Editing a nanobody against a fungal aldolase-family protein

The target is a class II aldolase/adducin N-terminal domain-containing protein from Agaricomycetes. The site is a mostly helical surface, mixing small residues with charged ones, beside a loop near the N terminus.

Target sequence: MTAAGNSSLGTKHQTFPSPPKFATKLEEREYLKFRLAQAFRIFAHREYDEGIAGHITCRDPVRPDCFWVNPFGLHFSLIQASDLILVDHDGNVLDESGPDRLLNTAAFMIHSAIHRARPDVICAAHSHSVYGRAFSTLGVELSILTQDSCSFYKDHAVYKQFNGVVLDAEEGKRIAETLGPKKNHGLLVATDSIEATVFFFISLEKSCMVQLLADAAAAGRGKAPIEINKAEAEATFKGISRGGWFSGLPEFQVLEAREGQKFEIKK

Starting nanobody (VHH) sequence: EVKLVESGGGLVQPGGSLRLSCAASGSISSYRGIGWYRQTPGKQRDLVADISSDGRTDYGDSVKGRFTISRDNTKNTVYLQMNSLKPEDTAVYYCYGFSMRYGLYWGQGTQVTVSS

Predicted starting complex, target first:
């Protein structure tokens, strides 16, 4: 390889983009609120918007024991950053919140337990999306059938009961304990960024759909689907899980192109 | 195209040391994971060591404390320093790399034999 001295042969190595950095925690908060609102609208486009049942939360960088969440009753497609509510660990809706301050108690119990138990979790998403819900009723773990489903190699669990509404802090704690290294019941995804959470939720929903279709086809043929071997699954999992933020960026790029809006720091 | 080329394998006595090298095409800083698996006949490949783009390392349980993985971004090379080698370390050692651009790649493998 020839180095500098030719205009076409510079030695600069291309690096992957990294998450943005902010001068203040208040700027970071505004960015995360904007991104969280975008995540809701991405979910709406994908029809993960089951009436009033879904929720996505993001830990507040200014108040790390608090998190932002959608107000109960507002359709995902309508959510803007100014609509989000800030909730503390006791369920109090704080003054930084938007005007509609109705809190989904079941969402609070689940997400509060997650964020309290896992300080490394920045964003969590739960929805009753069709294939995730269908798969959850089977009580089995995902098979690693595709490269995309390697994202969930040894990193998912099936919850026994999600009896509609979770009103008990103890139930939320049990979900958080199951979430240790294994996280999957009723399609719940928790990661260290909004972008990664969106990416992995979409990927998990698709993995559920692919497995349901593959298992149905395999039943008709009398053979089980072929799984990816352990070393490939493990190596792929390490690579994909380290890159979730970047993998999520295209979803946000498409949304921004459709809406004509990008994040701008207000003066 | 991604190419991973191993070198440094060979025959060594128990208690000895070897250093494996894996030369990668393109910048190794773009690899989300790069490192080593090994395979003995009749068994699956098992993790030996890897290093992520942010410098975090992971080791197989049987090699912790004896093997050290490192990288040199300017040479696009990953190294595995293998100390206190045991007959159980005899295997084909495969370099692997995962890139968001190209996916998962394996090298051709290099034989390490630990024998008297």
């Amino acid at each position: 390889m020839t180095a500098a001295g030719n205009s076409s042969l510079g030695t600069k190595h291309q690096t992957f983009p990294s998450p943005p950095k902010f001068a203040t925690k208040l700027e970071e908060r505004e960015y995360l609120k904007f991104r969280l609102a975008q995540a809701f609208r991405i979910f709406a486009h994908r029809e993960y918007d089951e009436g009033i049942a879904g929720h996505i939360t993001c830990r507040d960088p200014v108040r790390p024991d608090c998190f932002w969440v959608n107000p109960f009753g507002l359709h995902f497609s309508l959510i803007q950053a100014s609509d989000l509510i800030l909730v503390d660990h006791d369920g109090n809706v704080l003054d930084e919140s938007g005007p509609d301050r109705l809190l989904n108690t079941a969402a609070f119990m689940i997400h509060s337990a997650i964020h309290r138990a896992r300080p490394d979790v920045i964003c969590a998403a739960h929805s009753h999306s069709v294939y995730g819900r269908a798969f959850s009723t089977l009580g089995v773990e995902l098979s690693i059938l595709t490269q995309d489903s390697c994202s969930f190699y040894k990193d998912h669990a099936v919850y026994k009961q999600f009896n509609g509404v979770v009103l008990d802090a103890e139930e939320g704690k049990r979900i958080a304990e199951t979430l240790g290294p294994k996280k999957n019941h009723g399609l719940l995804v928790a990661t260290d960024s909004i972008e990664a959470t969106v990416f992995f939720f979409i990927s998990l929903e698709k993995s559920c759909m692919v497995q349901l279709l593959a298992d149905a086809a395999a039943a008709g043929r009398g053979k089980a689907p072929i799984e990816i071997n352990k070393a490939e699954a493990e190596a792929t999992f390490k690579g994909i899980s380290r890159g979730g933020w970047f993998s999520g960026l295209p979803e946000f790029q498409v949304l921004e192109a459709r809406e004509g809006q990008k994040f701008e720091i207000k003066k | 195209e991604v190419k991973l080329v191993e070198s440094g394998g060979g025959l060594v006595q128990p208690g000895g040391s070897l250093r494996l090298s894996c030369a990668a095409s393109g910048s190794i800083s773009s690899y989300r994971g790069i490192g080593w698996y090994r395979q003995t006949p009749g068994k699956q490949r098992d993790l030996v060591a890897d290093i992520s783009s942010d410098g975090r390392t992971d080791y197989g349980d049987s090699v912790k404390g004896r093997f050290t993985i490192s990288r040199d971004n300017t040479k696009n090379t990953v190294y595995l320093q293998m100390n206190s080698l045991k007959p159980e370390d005899t295997a084909v050692y495969y370099c692997y790399g995962f890139s968001m651009r190209y996916g998962l790649y394996w090298g051709q493998g290099t034989q390490v034999t630990v024998s008297s």

All structures and binding outcomes here are computed, not measured. Numbering is sequential along each chain, not by an antibody scheme. Each candidate carries edits to the template, the best binder so far.

The first candidate makes Phe98Ile and Met100Ile in CDR3. Phe98 lies against target Thr236, Gly239 and Ile240, and Met100 against target Phe16. The predicted outcome is a loss of binding. No reliable bound arrangement emerges, so new contacts are unknown. The shorter, beta-branched isoleucines may fail to reach the same surfaces.

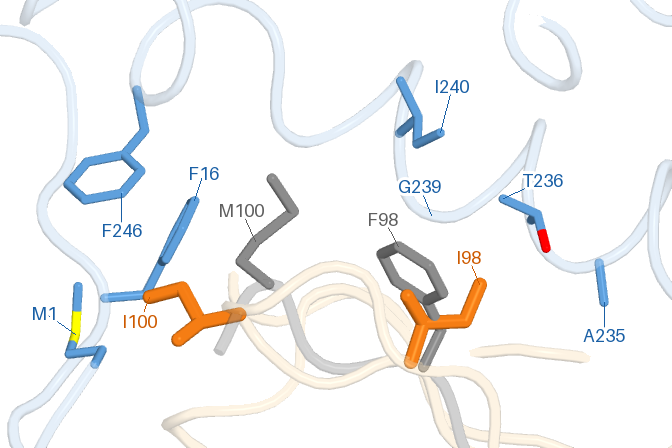
Phe98Ile and Met100Ile, with old side chains gray and new ones orange, beside target residues in blue, including Phe16, Thr236 and Ile240. Each close-up shows one of several predicted models, with close polar atoms joined by dashes; only those that persist from model to model count as bonds in the text.

Next come Ser29Asn in CDR1 and Asp58Val in CDR2. Ser29 has no consistent partner, while Asp58 forms a salt bridge with target Lys238. Incorporating both is expected to reduce affinity. The binder's placement is uncertain, but valine cannot pair with a charge, which is a plausible cause.

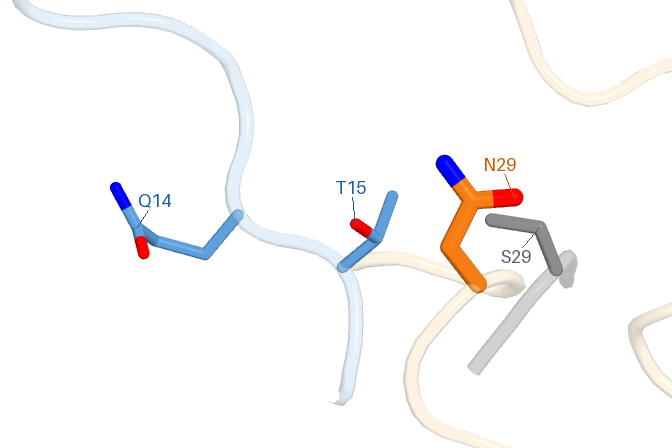
Ser29Asn near target Gln14 and Thr15.

Asp58Thr alone replaces the same partner of target Lys238. Once it is made, the binder is predicted to grip more loosely than the template. Its contacts cannot be assigned. Threonine is polar but neutral, suggesting that the negative charge matters here.

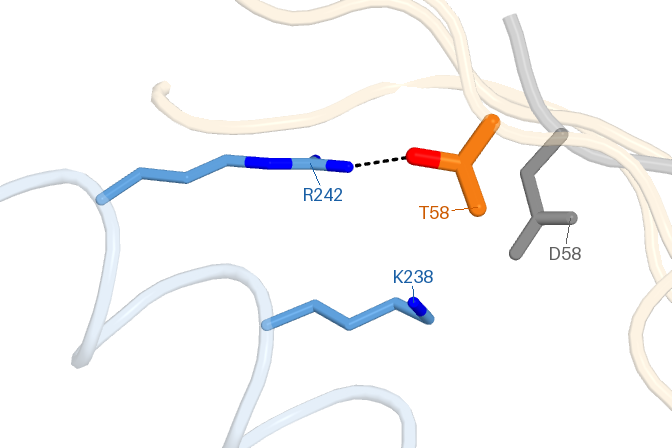
Asp58Thr near target Lys238 and Arg242.

Phe98Leu and Leu104Gln change the ring over target Gly239 and the CDR3 leucine resting on target Glu232 and Ala235. In the prediction, this pair seems to hurt binding. The docking is unclear. A smaller side chain and a more polar one may cover this stretch of helix less well.

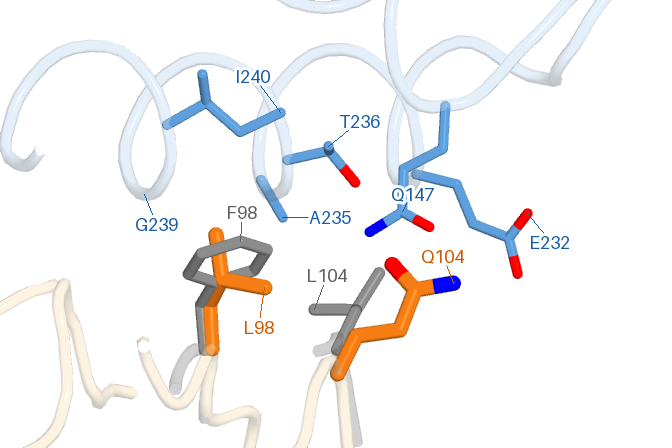
Phe98Leu and Leu104Gln, overlaid on the template's pose, with target Glu232, Ala235, Thr236 and Gly239.

Asp50Phe and Tyr96Trp replace a CDR2 salt bridge partner of target Arg242 and a CDR3 ring touching target Ala235. The mutant's computed binding is diminished, and it finds no well-defined position. Lost charge pairing or crowding by tryptophan could each be responsible.

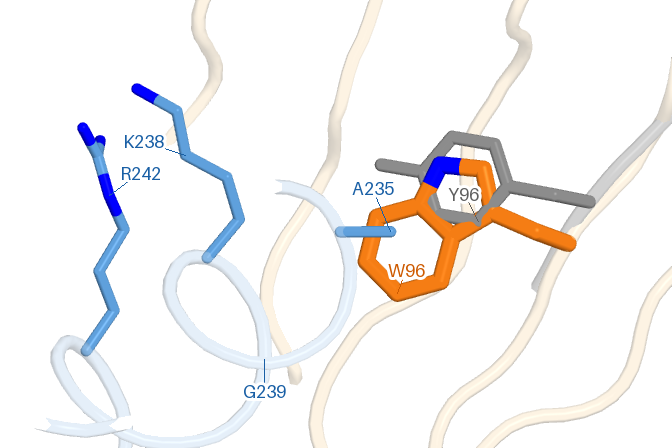
Tyr96Trp near target Ala235, Lys238, Gly239 and Arg242.

Asp50Tyr and Phe98Trp again alter the partner of target Arg242 and the ring over target Thr236, Gly239 and Ile240. The modelled outcome is a loss of binding. Without dependable contacts, the missing charge cannot be separated from the added bulk.

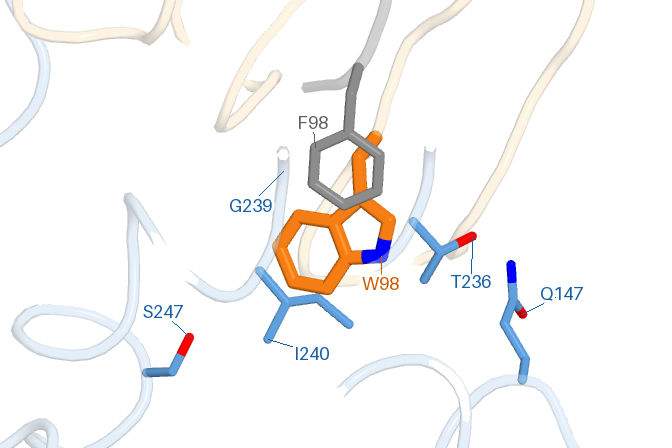
Phe98Trp near target Gln147, Thr236, Gly239 and Ile240.

Ser30Arg and Met100Phe both lie by target Phe16, which Ser30 in CDR1 only grazes and Met100 leans on. Incorporating them is predicted to reduce affinity. The geometry is unresolved. A charge may suit this aromatic neighbor poorly, or a rigid ring may fit less easily than methionine.

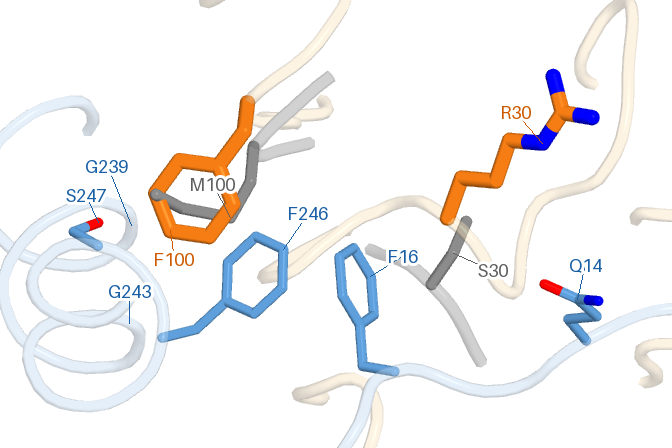
Met100Phe and Ser30Arg near target Gln14, Phe16, Gly243 and Phe246.

Ser27Gln lengthens a CDR1 residue that touches target His13. Once it is made, the binder is expected to grip about as tightly as the template, and the edit is not kept. Glutamine's contacts are uncertain, and its extra reach brings no evident benefit.

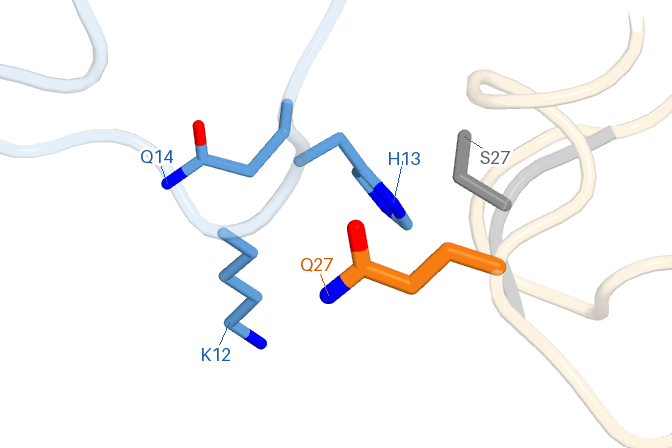
Ser27Gln near target Lys12, His13 and Gln14.

Ser30Lys and Asp58Phe replace the serine brushing target Phe16 and the aspartate paired with target Lys238. Together they seem to hurt modelled binding. No trustworthy placement results. Losing Asp58 could be explanation enough, so this says little about the lysine.

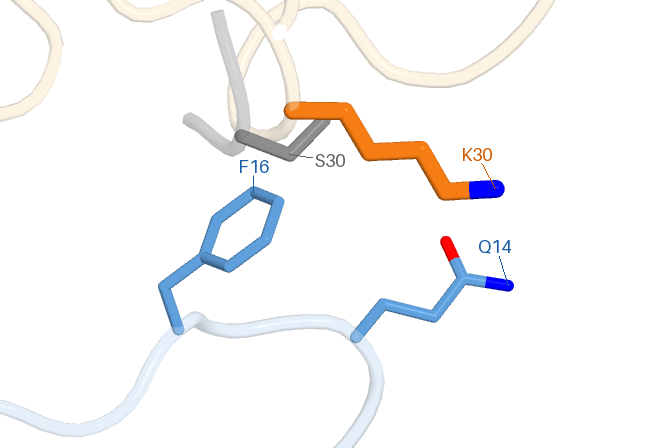
Ser30Lys near target Gln14 and Phe16.

Asp58Gly and Leu104Gly change the partner of target Lys238 and the leucine over target Glu232 and Ala235. This mutant's predicted binding is diminished, so the starting design remains the template. The complex is poorly defined. Glycine supplies neither charge nor side-chain packing, and may also loosen the backbone.

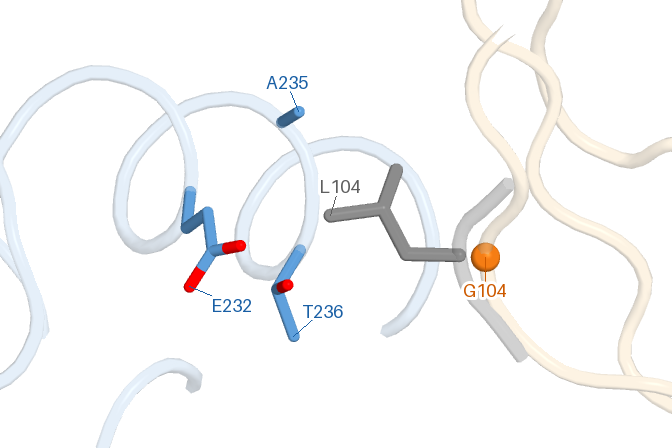
Leu104Gly, overlaid on the template's pose, with target Glu232, Ala235 and Thr236.

Ser30Leu and Arg56Val replace the serine at the edge of target Phe16 and a CDR2 arginine with no regular target contact. The predicted outcome is a gain in binding, and both edits enter the template. Leu30 settles against target Gln14, Thr15 and Phe16, and binder Ser29 gains a hydrogen bond to the backbone of target Gln14. Val56 still has no steady partner. Leucine probably anchors CDR1 by offering the loop a nonpolar surface, although neither edit is tested alone.

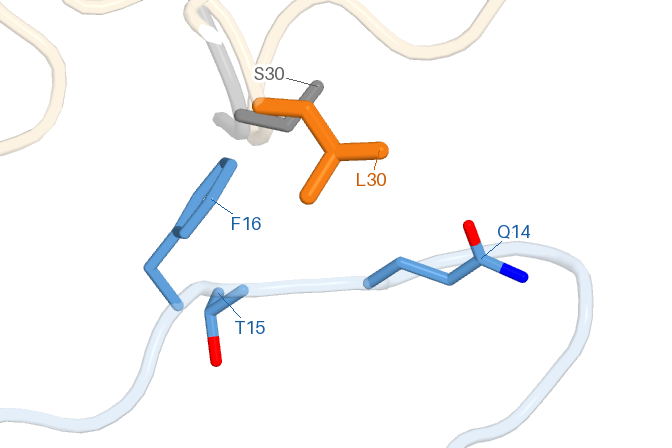
Ser30Leu near target Gln14, Thr15 and Phe16.

Arg32Leu comes with Tyr96Arg. Arg32 in CDR1 touches target Phe16, Gly239 and Gly243 and has a backbone hydrogen bond with target Arg242, while Tyr96 covers target Ala235. Incorporating the pair is expected to reduce affinity sharply, and it is dropped. New contacts cannot be read. Arg96 may bring unfavorable positive charge near target Lys238 and Arg242, but either edit could be at fault.

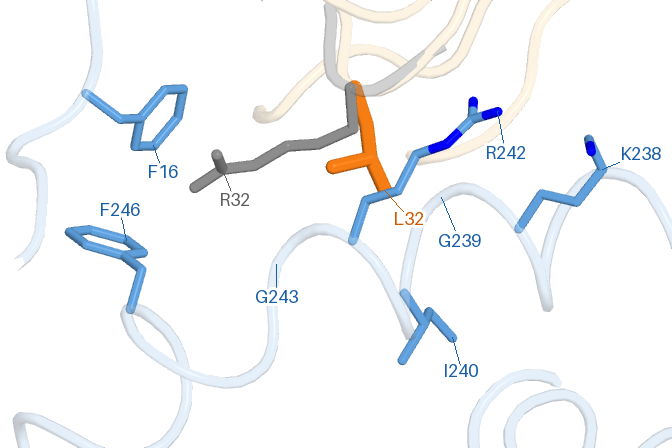
Arg32Leu, overlaid on the template's pose, with target Phe16, Gly239, Arg242 and Gly243.

Arg32Leu now comes with Ser52Phe. Arg32 has the contacts just described, and Ser52 in CDR2 touches target Arg242. Once these edits are made, the binder is predicted to grip more tightly than the template, and both are kept. Leu32 retains contact with target Phe16 and Gly239, while Phe52 lies against target Lys238 and Arg242. The salt bridge to Arg242 passes from binder Asp50 to Asp54. The ring plausibly gains packing along the hydrocarbon stems of the two basic residues. Leu32 is tolerated here, which points toward Tyr96Arg in the previous loss, unless Phe52 is masking a cost.

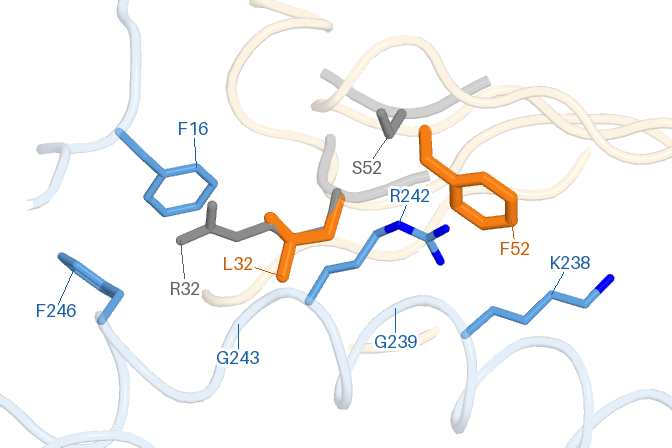
Arg32Leu and Ser52Phe near target Phe16, Lys238, Gly239 and Arg242.

Met100Leu alone changes the CDR3 residue resting on target Phe16. It seems to help computed binding and joins the template. Leu100 keeps that contact and adds target Gly243 and Phe246. Elsewhere, binder Asp54 now also packs against target Arg242, and framework Trp106 meets target Glu232. Leucine's forked tip may fit well between the two target rings. Shape probably matters beyond hydrophobicity, though the earlier isoleucine and phenylalanine came with other edits and on another template.

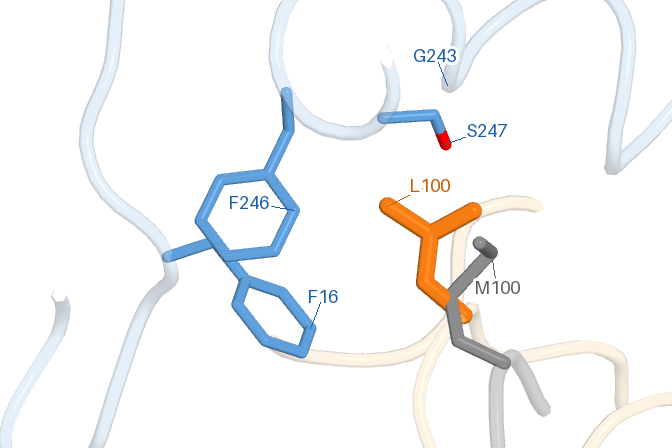
Met100Leu near target Phe16, Gly243, Phe246 and Ser247.

Asp50Asn and Asp54Gly edit CDR2, where Asp50 now pairs with target Lys238 and Asp54 with target Arg242. The mutant's predicted binding is greatly diminished, and the template stands. No clear binding mode appears. Removing both acids likely leaves this basic patch short of countercharge, though their separate shares are unknown.

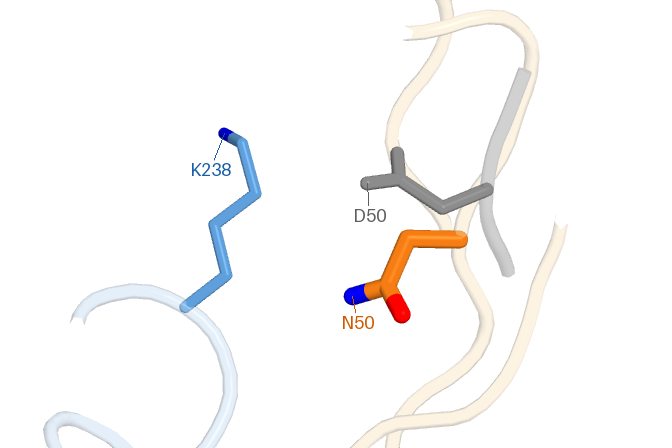
Asp50Asn near target Lys238.

Asp54Leu and Leu100Tyr replace the acid paired with target Arg242 and the leucine among target Phe16, Gly243 and Phe246. The computed outcome is a large loss of binding, with contacts too uncertain to describe. A broken salt bridge, an oversized ring with a polar tip, or both may account for it.

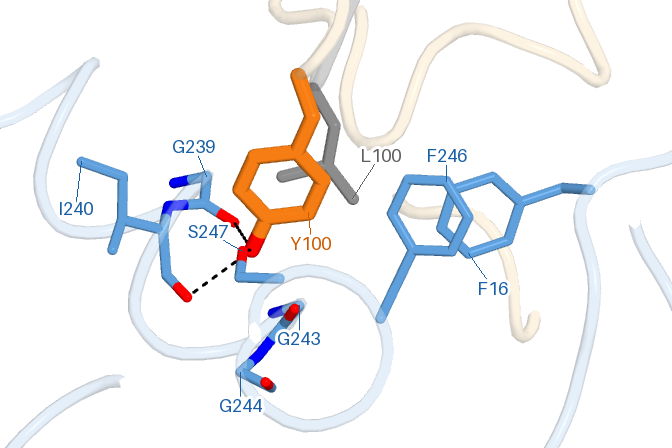
Leu100Tyr near target Phe16, Ile240, Gly243 and Phe246.

The best design is the template reached with Met100Leu, which also carries Ser30Leu, Arg32Leu, Ser52Phe and Arg56Val. It is predicted to bind far better than the start, although confidence in its modelled interface is only moderate.

Final sequence: EVKLVESGGGLVQPGGSLRLSCAASGSISLYLGIGWYRQTPGKQRDLVADIFSDGVTDYGDSVKGRFTISRDNTKNTVYLQMNSLKPEDTAVYYCYGFSLRYGLYWGQGTQVTVSS

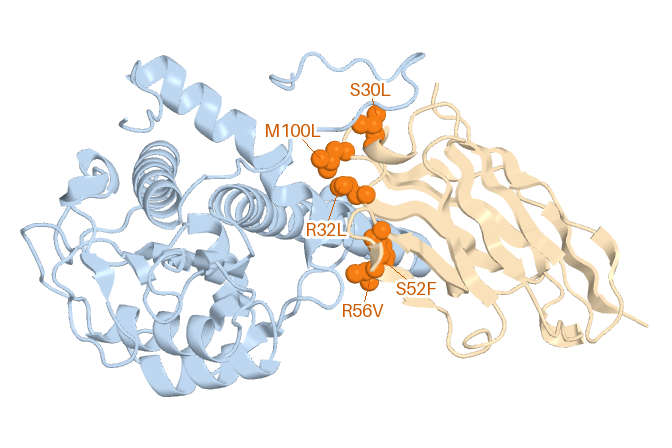
The whole final complex, with the target pale blue, the binder pale orange and the side chains that differ from the start as orange spheres.

The predictions favor a binder that meets target Lys238 and Arg242 with acids at positions 50, 54 and 58, with a phenylalanine at 52 alongside. Around target Phe16 they favor medium-sized nonpolar side chains: binder Leu30 on the loop, Leu32 by target Gly239 and Leu100 reaching target Phe246. Of these leucines, only Leu100 is supported by a single edit. Along the helix from target Ala231 to Ile240, binder Tyr96, Phe98, Leu104 and Trp106 supply aromatic and aliphatic cover, as does the unedited framework Tyr37, which also hydrogen bonds to target Glu234.

The predictions disfavor removing those CDR2 acids, most directly Asp58. On the weaker evidence of paired edits, they also argue against positive charge at binder positions 30 and 96, aromatic rings or isoleucine at 100, resizing the residues at 96 and 98, and a polar residue or glycine at 104.